User: What is the target, and where does the binder sit on it?

Target sequence: MIKKIEVTSIHTETEPEVTKYVKKKIAKLDSYMPKHARKSARAEVRLKEEKIKTKKQSSCEVVLYVPGEIITAKETTVNMYAAVDIVEEKLKSQLRKYKEQTIITKKRGDAKIRKMFGKIVGKSR

Starting binder: MSPVEDLARAGSPAAFARAMDRYPDLTLRELVRAARLVMRRYPGLRESMRLYIRLHRRNLEEARQ

Predicted complex (target, then binder):
Amino acid sequence: MIKKIEVTSIHTETEPEVTKYVKKKIAKLDSYMPKHARKSARAEVRLKEEKIKTKKQSSCEVVLYVPGEIITAKETTVNMYAAVDIVEEKLKSQLRKYKEQTIITKKRGDAKIRKMFGKIVGKSR
Amino acid sequence: MSPVEDLARAGSPAAFARAMDRYPDLTLRELVRAARLVMRRYPGLRESMRLYIRLHRRNLEEARQ
Repeated sequence: MIKKIEVTSIHTETEPEVTKYVKKKIAKLDSYMPKHARKSARAEVRLKEEKIKTKKQSSCEVVLYVPGEIITAKETTVNMYAAVDIVEEKLKSQLRKYKEQTIITKKRGDAKIRKMFGKIVGKSR
Repeated sequence: MSPVEDLARAGSPAAFARAMDRYPDLTLRELVRAARLVMRRYPGLRESMRLYIRLHRRNLEEARQ
């Protein structure tokens, strides 16, 4: 689980229940990361509620710091739980891409090494 | 398509939340009906559906003030 999660509430006194919900959702995102990133990952969460034209708008912004990249998602919608759920989904999608890029980079590195060693060892097949 | 039918098609909490954005005048009755259908189809979504119902009820109560 991601252990370093900082939650900041802006222009609202966020209920402890909402803070626990977002921490729970974000903490489990390590399962979408390559193993080397899981222990070093950290997150910053910004929660904001506003009234716009007499309606509440709930915003959740999450910034994930992972090795080599900063992954960000934000959503404004009808309630804070919904905003968190949409942001979680966006982050999962971006983390899948991050994990895929790590795998592709490893394959490219391995292929480059094999070409180099193939030339040295004697182009035997 | 009715709001209930649209919401009931959701296969994830995020899909349900996005559908709720399309219906700013959604009634509590409509939300509960759709949420029950989603919970039946996807038991793993029960926590999210219960939270959305609870928050919607609270928001309606606050708006009466």

Expert: The target is RaiA, a ribosome-associated translation inhibitor, here from candidate-phyla bacteria. The site centers on its Tyr21, Asn79, Tyr81, Ala82 and Ile86, bordered by acidic residues and lysines. The 65-residue minibinder meets it with helices 2 and 4. All structures and binding effects here are predictions and may be mistaken.

User: Would the binder's Glu47Arg+Leu51Tyr variant bind less well than the starting baseline?

Expert: Yes, it is predicted to bind far less well. In the baseline, helix 4's Glu47 pairs with target Lys24, and Leu51 rests against target Tyr21 and Tyr81. The variant cannot be placed reliably, so charge repulsion and crowding are only possible explanations.

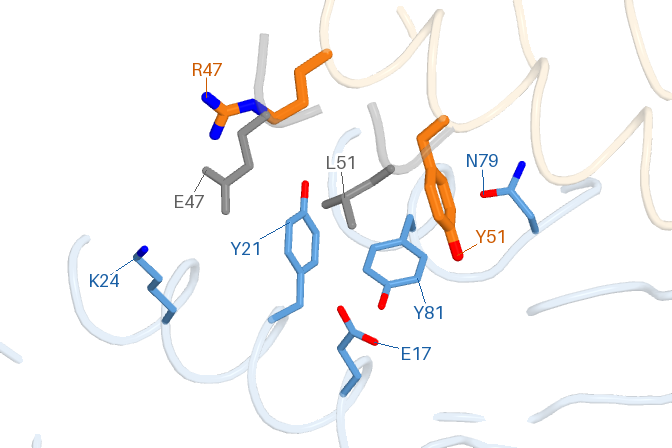
Glu47Arg+Leu51Tyr near target Tyr21, Lys24 and Tyr81, with old side chains gray, new ones orange and target residues blue. The close-ups each come from a single predicted structure, whose polar contacts are dashed; the text counts only contacts that most of the models share.

User: How's binding affected by Asp21Pro+Pro24Lys?

Expert: Very negatively, in the prediction. Binder Asp21 hydrogen-bonds to target Thr77, while Pro24, in a loop, has no lasting contact. No dependable binding arrangement emerges for the variant. Proline cannot make that bond and may distort helix 2, though neither substitution is tested alone.

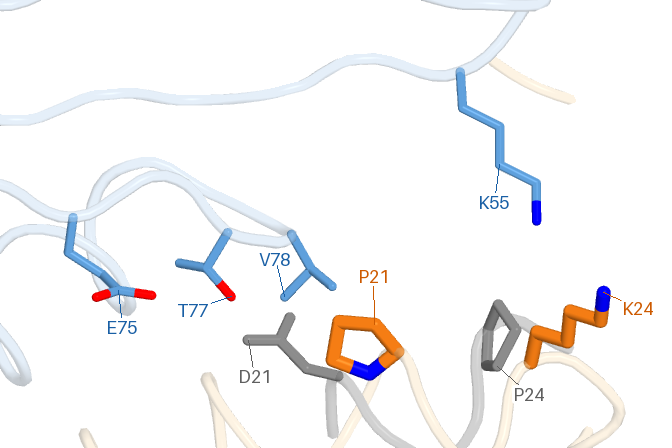
Asp21Pro+Pro24Lys laid onto the baseline's pose, near target Lys55, Glu75 and Thr77.

User: Does the Ala17Gly variant lose affinity?

Expert: Yes, predicted affinity drops sharply. Ala17, in helix 2, nestles against target Ala82 and Ile86. The variant's placement is uncertain, but losing the methyl group may cost packing or helix stability in this particular background.

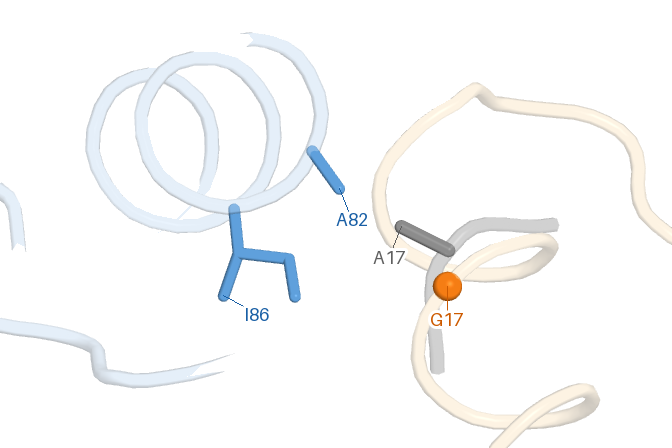
Ala17Gly laid onto the baseline's pose, beside target Ala82 and Ile86.

User: Would Leu55Gln bind less well than the baseline?

Expert: No, it is predicted to bind far better, and it becomes the baseline. Both side chains lie against target Asn79 and Tyr81, but glutamine's amide may suit this partly polar spot better. Elsewhere, binder Asp25 gains a salt bridge to target Lys55, and binder Arg58 switches from target Glu15 to Glu17.

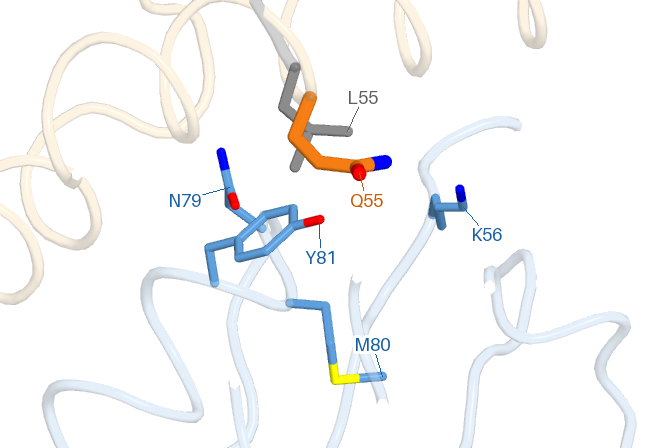
Leu55Gln beside target Asn79, Met80 and Tyr81.

User: What does Asn59Trp do to binding?

Expert: It greatly weakens modelled binding. Asn59, in helix 4, hydrogen-bonds to target Lys56 and the backbone of Val78. Tryptophan merely leans on Lys56, which suggests that bulk cannot replace those bonds.

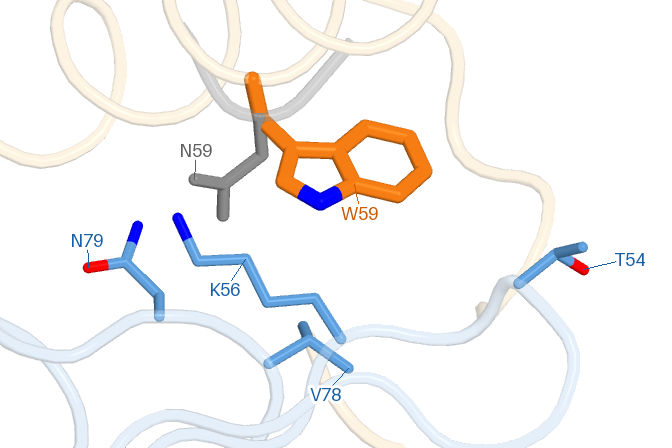
Asn59Trp near target Lys56, Val78 and Asn79.

User: Does Ser48Ala+Glu62Asp lose affinity?

Expert: Yes, a large loss is predicted. In helix 4, Ser48 only grazes target Tyr21, Lys25 and Asp85, while Glu62 forms a salt bridge with target Lys56. Aspartate's shorter reach or the missing hydroxyl could matter, but there is no trustworthy structure of this complex to consult.

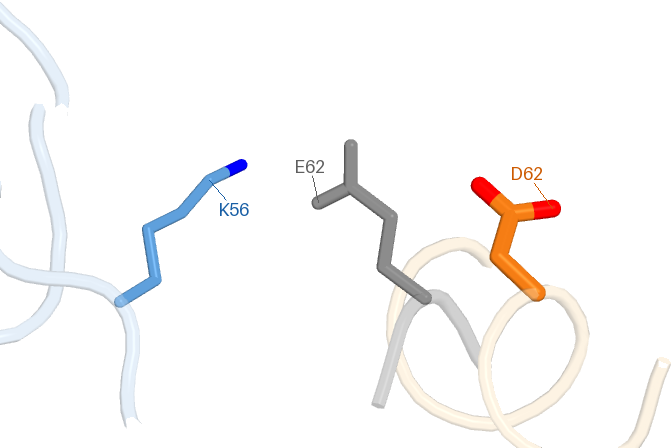
Glu62Asp laid onto the baseline's pose, beside target Lys56.

User: Would Gly11Arg+Gln55Trp bind less well?

Expert: No, it is expected to bind better, and both substitutions join the baseline. Binder loop position 11 makes no persistent contact either way. Trp55 keeps glutamine's contacts with target Asn79 and Tyr81 and adds Val18, Glu49 and Met80. Binder Glu47 and Ser48 also engage target Tyr21, and binder Arg58 trades target Glu17 for Glu49. The broad ring plausibly helps by covering more surface, although its effect is not isolated.

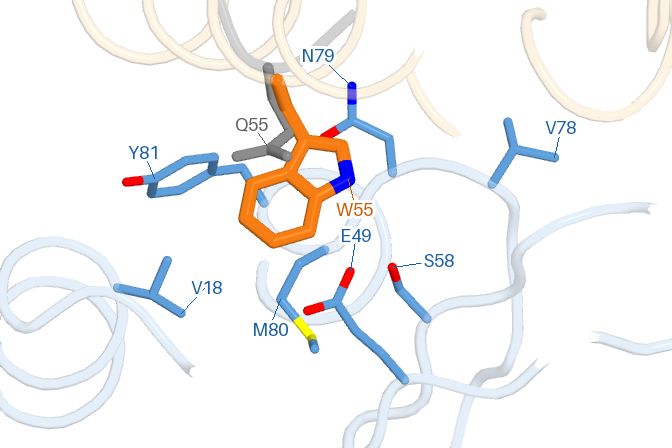
Gln55Trp among target Val18, Glu49, Asn79, Met80 and Tyr81.

User: How's binding affected by Arg18Ile?

Expert: It isn't, really, according to the prediction, so the baseline stays. Arg18, in helix 2, touches target Ile86 and pairs with Glu89. Isoleucine keeps only the Ile86 contact, suggesting the salt bridge is dispensable here.

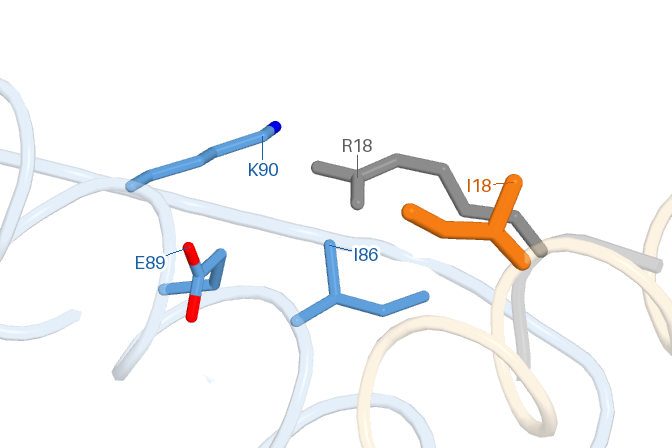
Arg18Ile near target Ile86 and Glu89.

User: Does Pro24Glu+Arg54His lose affinity?

Expert: No, predicted affinity is about the same, and the baseline is unchanged. Glu24 forms a salt bridge with target Lys55, which proline only brushes. His54 gives up arginine's bridge to target Glu17 but hydrogen-bonds to Glu15. The gains and losses may cancel.

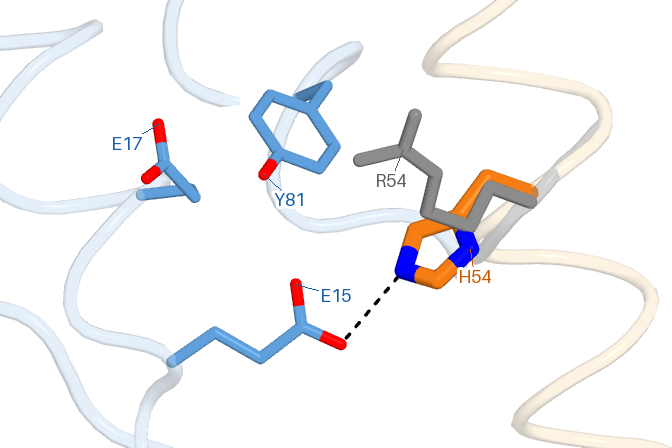
Arg54His near target Glu15 and Glu17.

User: Would Asp21Glu+Tyr52Arg bind less well than the baseline?

Expert: Yes, far less well, as modelled. Glu21 loses the hydrogen bond to target Thr77 and remains near the like-charged Glu75. Tyr52, in helix 4, lies against target Tyr81, Ala82 and Asp85 and hydrogen-bonds to Asp85. Arginine forms a salt bridge with Asp85 but loses the Tyr81 contact. Either substitution could be costly.

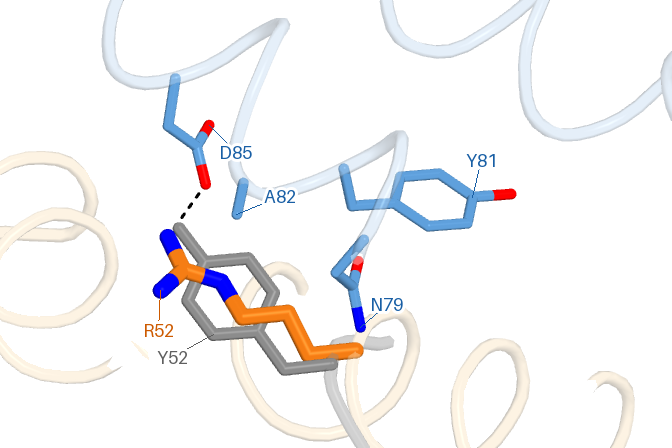
Tyr52Arg near target Tyr81, Ala82 and Asp85.

User: How does binding respond to Ala17Val+Arg58Trp?

Expert: The computed effect is strongly negative. Val17 adds target Thr77 to alanine's contacts, while neighboring binder Arg18 loses hold of target Ile86 and Glu89. Trp58 replaces arginine's salt bridges to target Glu15 and Glu49 with packing along Glu13, Thr14 and Glu15. Crowding at helix 2 and lost charge pairing may both contribute.

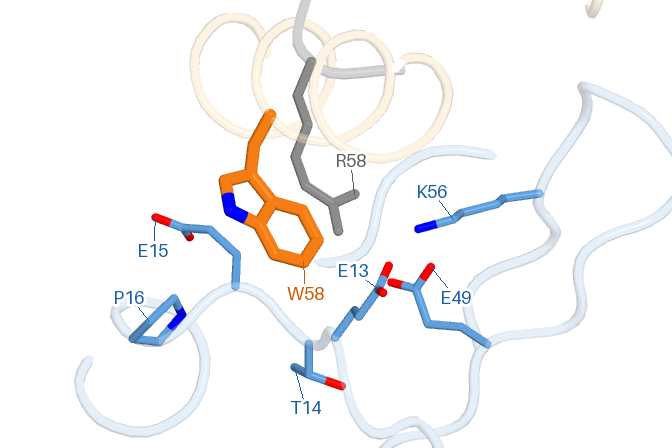
Arg58Trp near target Glu13, Thr14, Glu15 and Glu49.

User: Does Pro13Ala+Ala17Gly lose affinity?

Expert: No, it gains predicted affinity and becomes the baseline. Ala13 touches target Asp85 as proline does, and Gly17 only skims the surface that alanine rests on. Binder Ala14 now meets target Ile86, and binder Asp21 adds packing against target Thr77 and a hydrogen bond to the Val78 backbone, so helix 2 may settle closer. Since Ala17Gly alone fares badly in the starting design, its effect seems to depend on Ala13 or the other intervening substitutions.

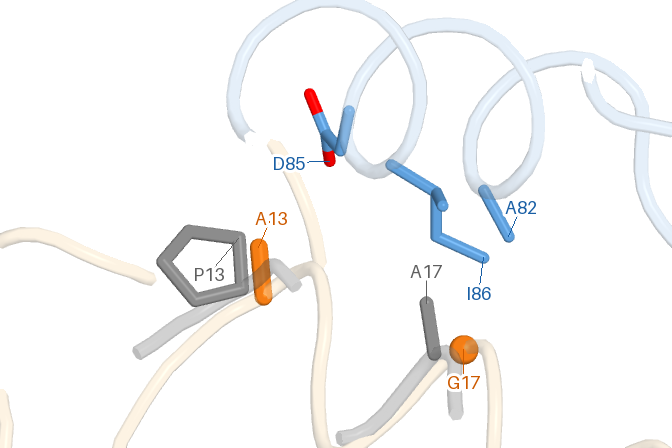
Pro13Ala+Ala17Gly beside target Ala82, Asp85 and Ile86.

User: Would Arg18Ile+Leu51Ile bind less well?

Expert: Yes, the prediction is much weaker binding. Ile18 again lacks the bridge to target Glu89. Ile51 keeps target Tyr21 and Tyr81 but loses leucine's contact with Glu17, and nearby binder Glu47, Ser48 and Arg54 each lose a contact. Arg18Ile alone is neutral on an earlier baseline, so suspicion falls on Ile51, whose branching near the backbone may fit poorly.

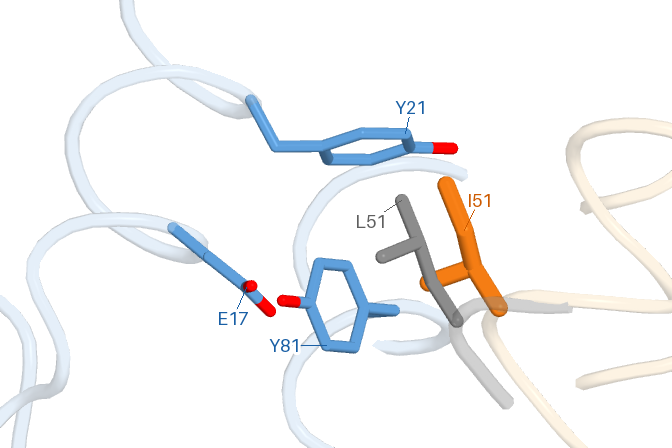
Leu51Ile near target Glu17, Tyr21 and Tyr81.

User: How's binding affected by Tyr52Arg alone?

Expert: Predicted binding suffers greatly. Arginine again gains a salt bridge to target Asp85 and gives up Tyr81, while binder Asp21 and Trp55 also lose contacts. Charge pairing apparently cannot make up for tyrosine's aromatic packing.

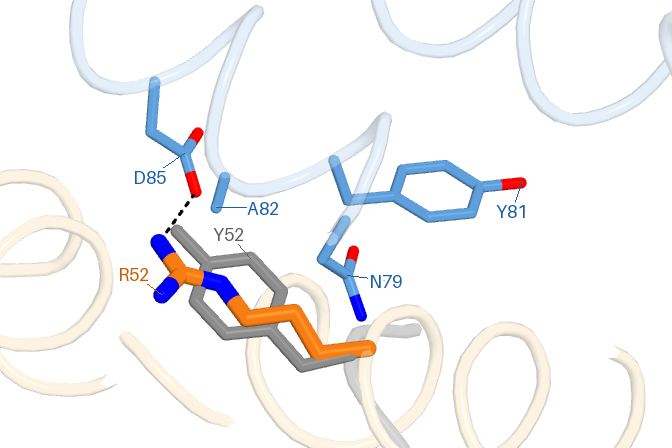
Tyr52Arg beside target Asn79, Tyr81, Ala82 and Asp85.

User: Does Arg18Met+Asp21Thr lose affinity?

Expert: Yes, computed affinity falls. Met18 keeps target Ile86 but not the Glu89 bridge. Thr21 hardly reaches the target, losing aspartate's hydrogen bonds to Thr77 and the Val78 backbone. That loss is a plausible cause, though the pair leaves it unproven.

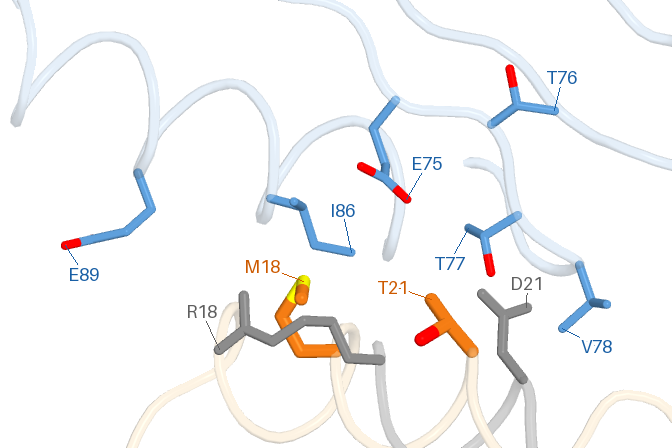
Arg18Met+Asp21Thr near target Thr77, Val78, Ile86 and Glu89.

User: Would Arg58Lys bind less well than the baseline?

Expert: No, it is predicted to bind about as well, and the baseline keeps arginine. Lysine retains the salt bridge to target Glu49 but loses the one to Glu15, so a positive charge reaching Glu49 may be enough.

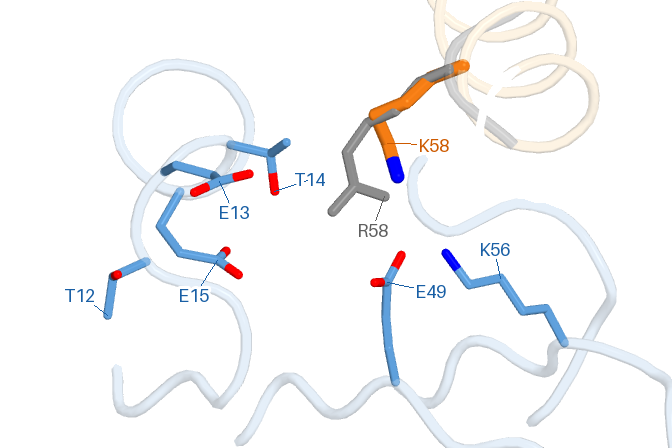
Arg58Lys near target Glu15, Glu49 and Lys56.

User: Which design is best overall?

Expert: The one carrying Gly11Arg+Pro13Ala+Ala17Gly+Leu55Trp. It is predicted to bind far better than the start, with a confidently modelled interface.

Its sequence: MSPVEDLARARSAAAFGRAMDRYPDLTLRELVRAARLVMRRYPGLRESMRLYIRWHRRNLEEARQ

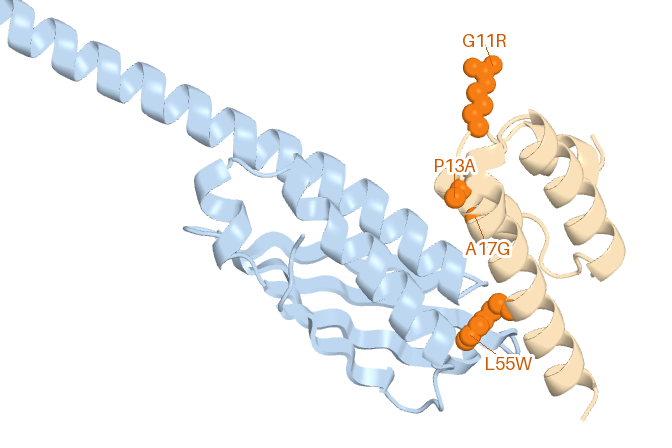
The final complex, with the target pale blue, the binder pale orange and side chains that differ from the start as orange spheres.

User: What does this target want from a binder?

Expert: On binder helix 4, the predictions favor leucine at 51, tyrosine at 52 and tryptophan at 55, gathered around target Tyr81. Beside them, they favor Asn59 for its hydrogen bond to the target backbone, and arginine or lysine at 58 facing target Glu49. Binder Glu47, Ser48 and Glu62 add polar contacts, though none is tested alone.

On helix 2, they favor small residues against target Asp85 and Ile86, with Ala13 and Gly17 taken together, and aspartate at 21 bonding to target Thr77 and Val78. Binder positions 18, 24 and 54 appear more tolerant.

The predictions argue against arginine at 52, tryptophan at 59 and glycine at 17 as a lone change to the start. Less directly, from paired substitutions, they also argue against replacing Leu51 or Asp21, enlarging position 17 or removing the positive charge at 58.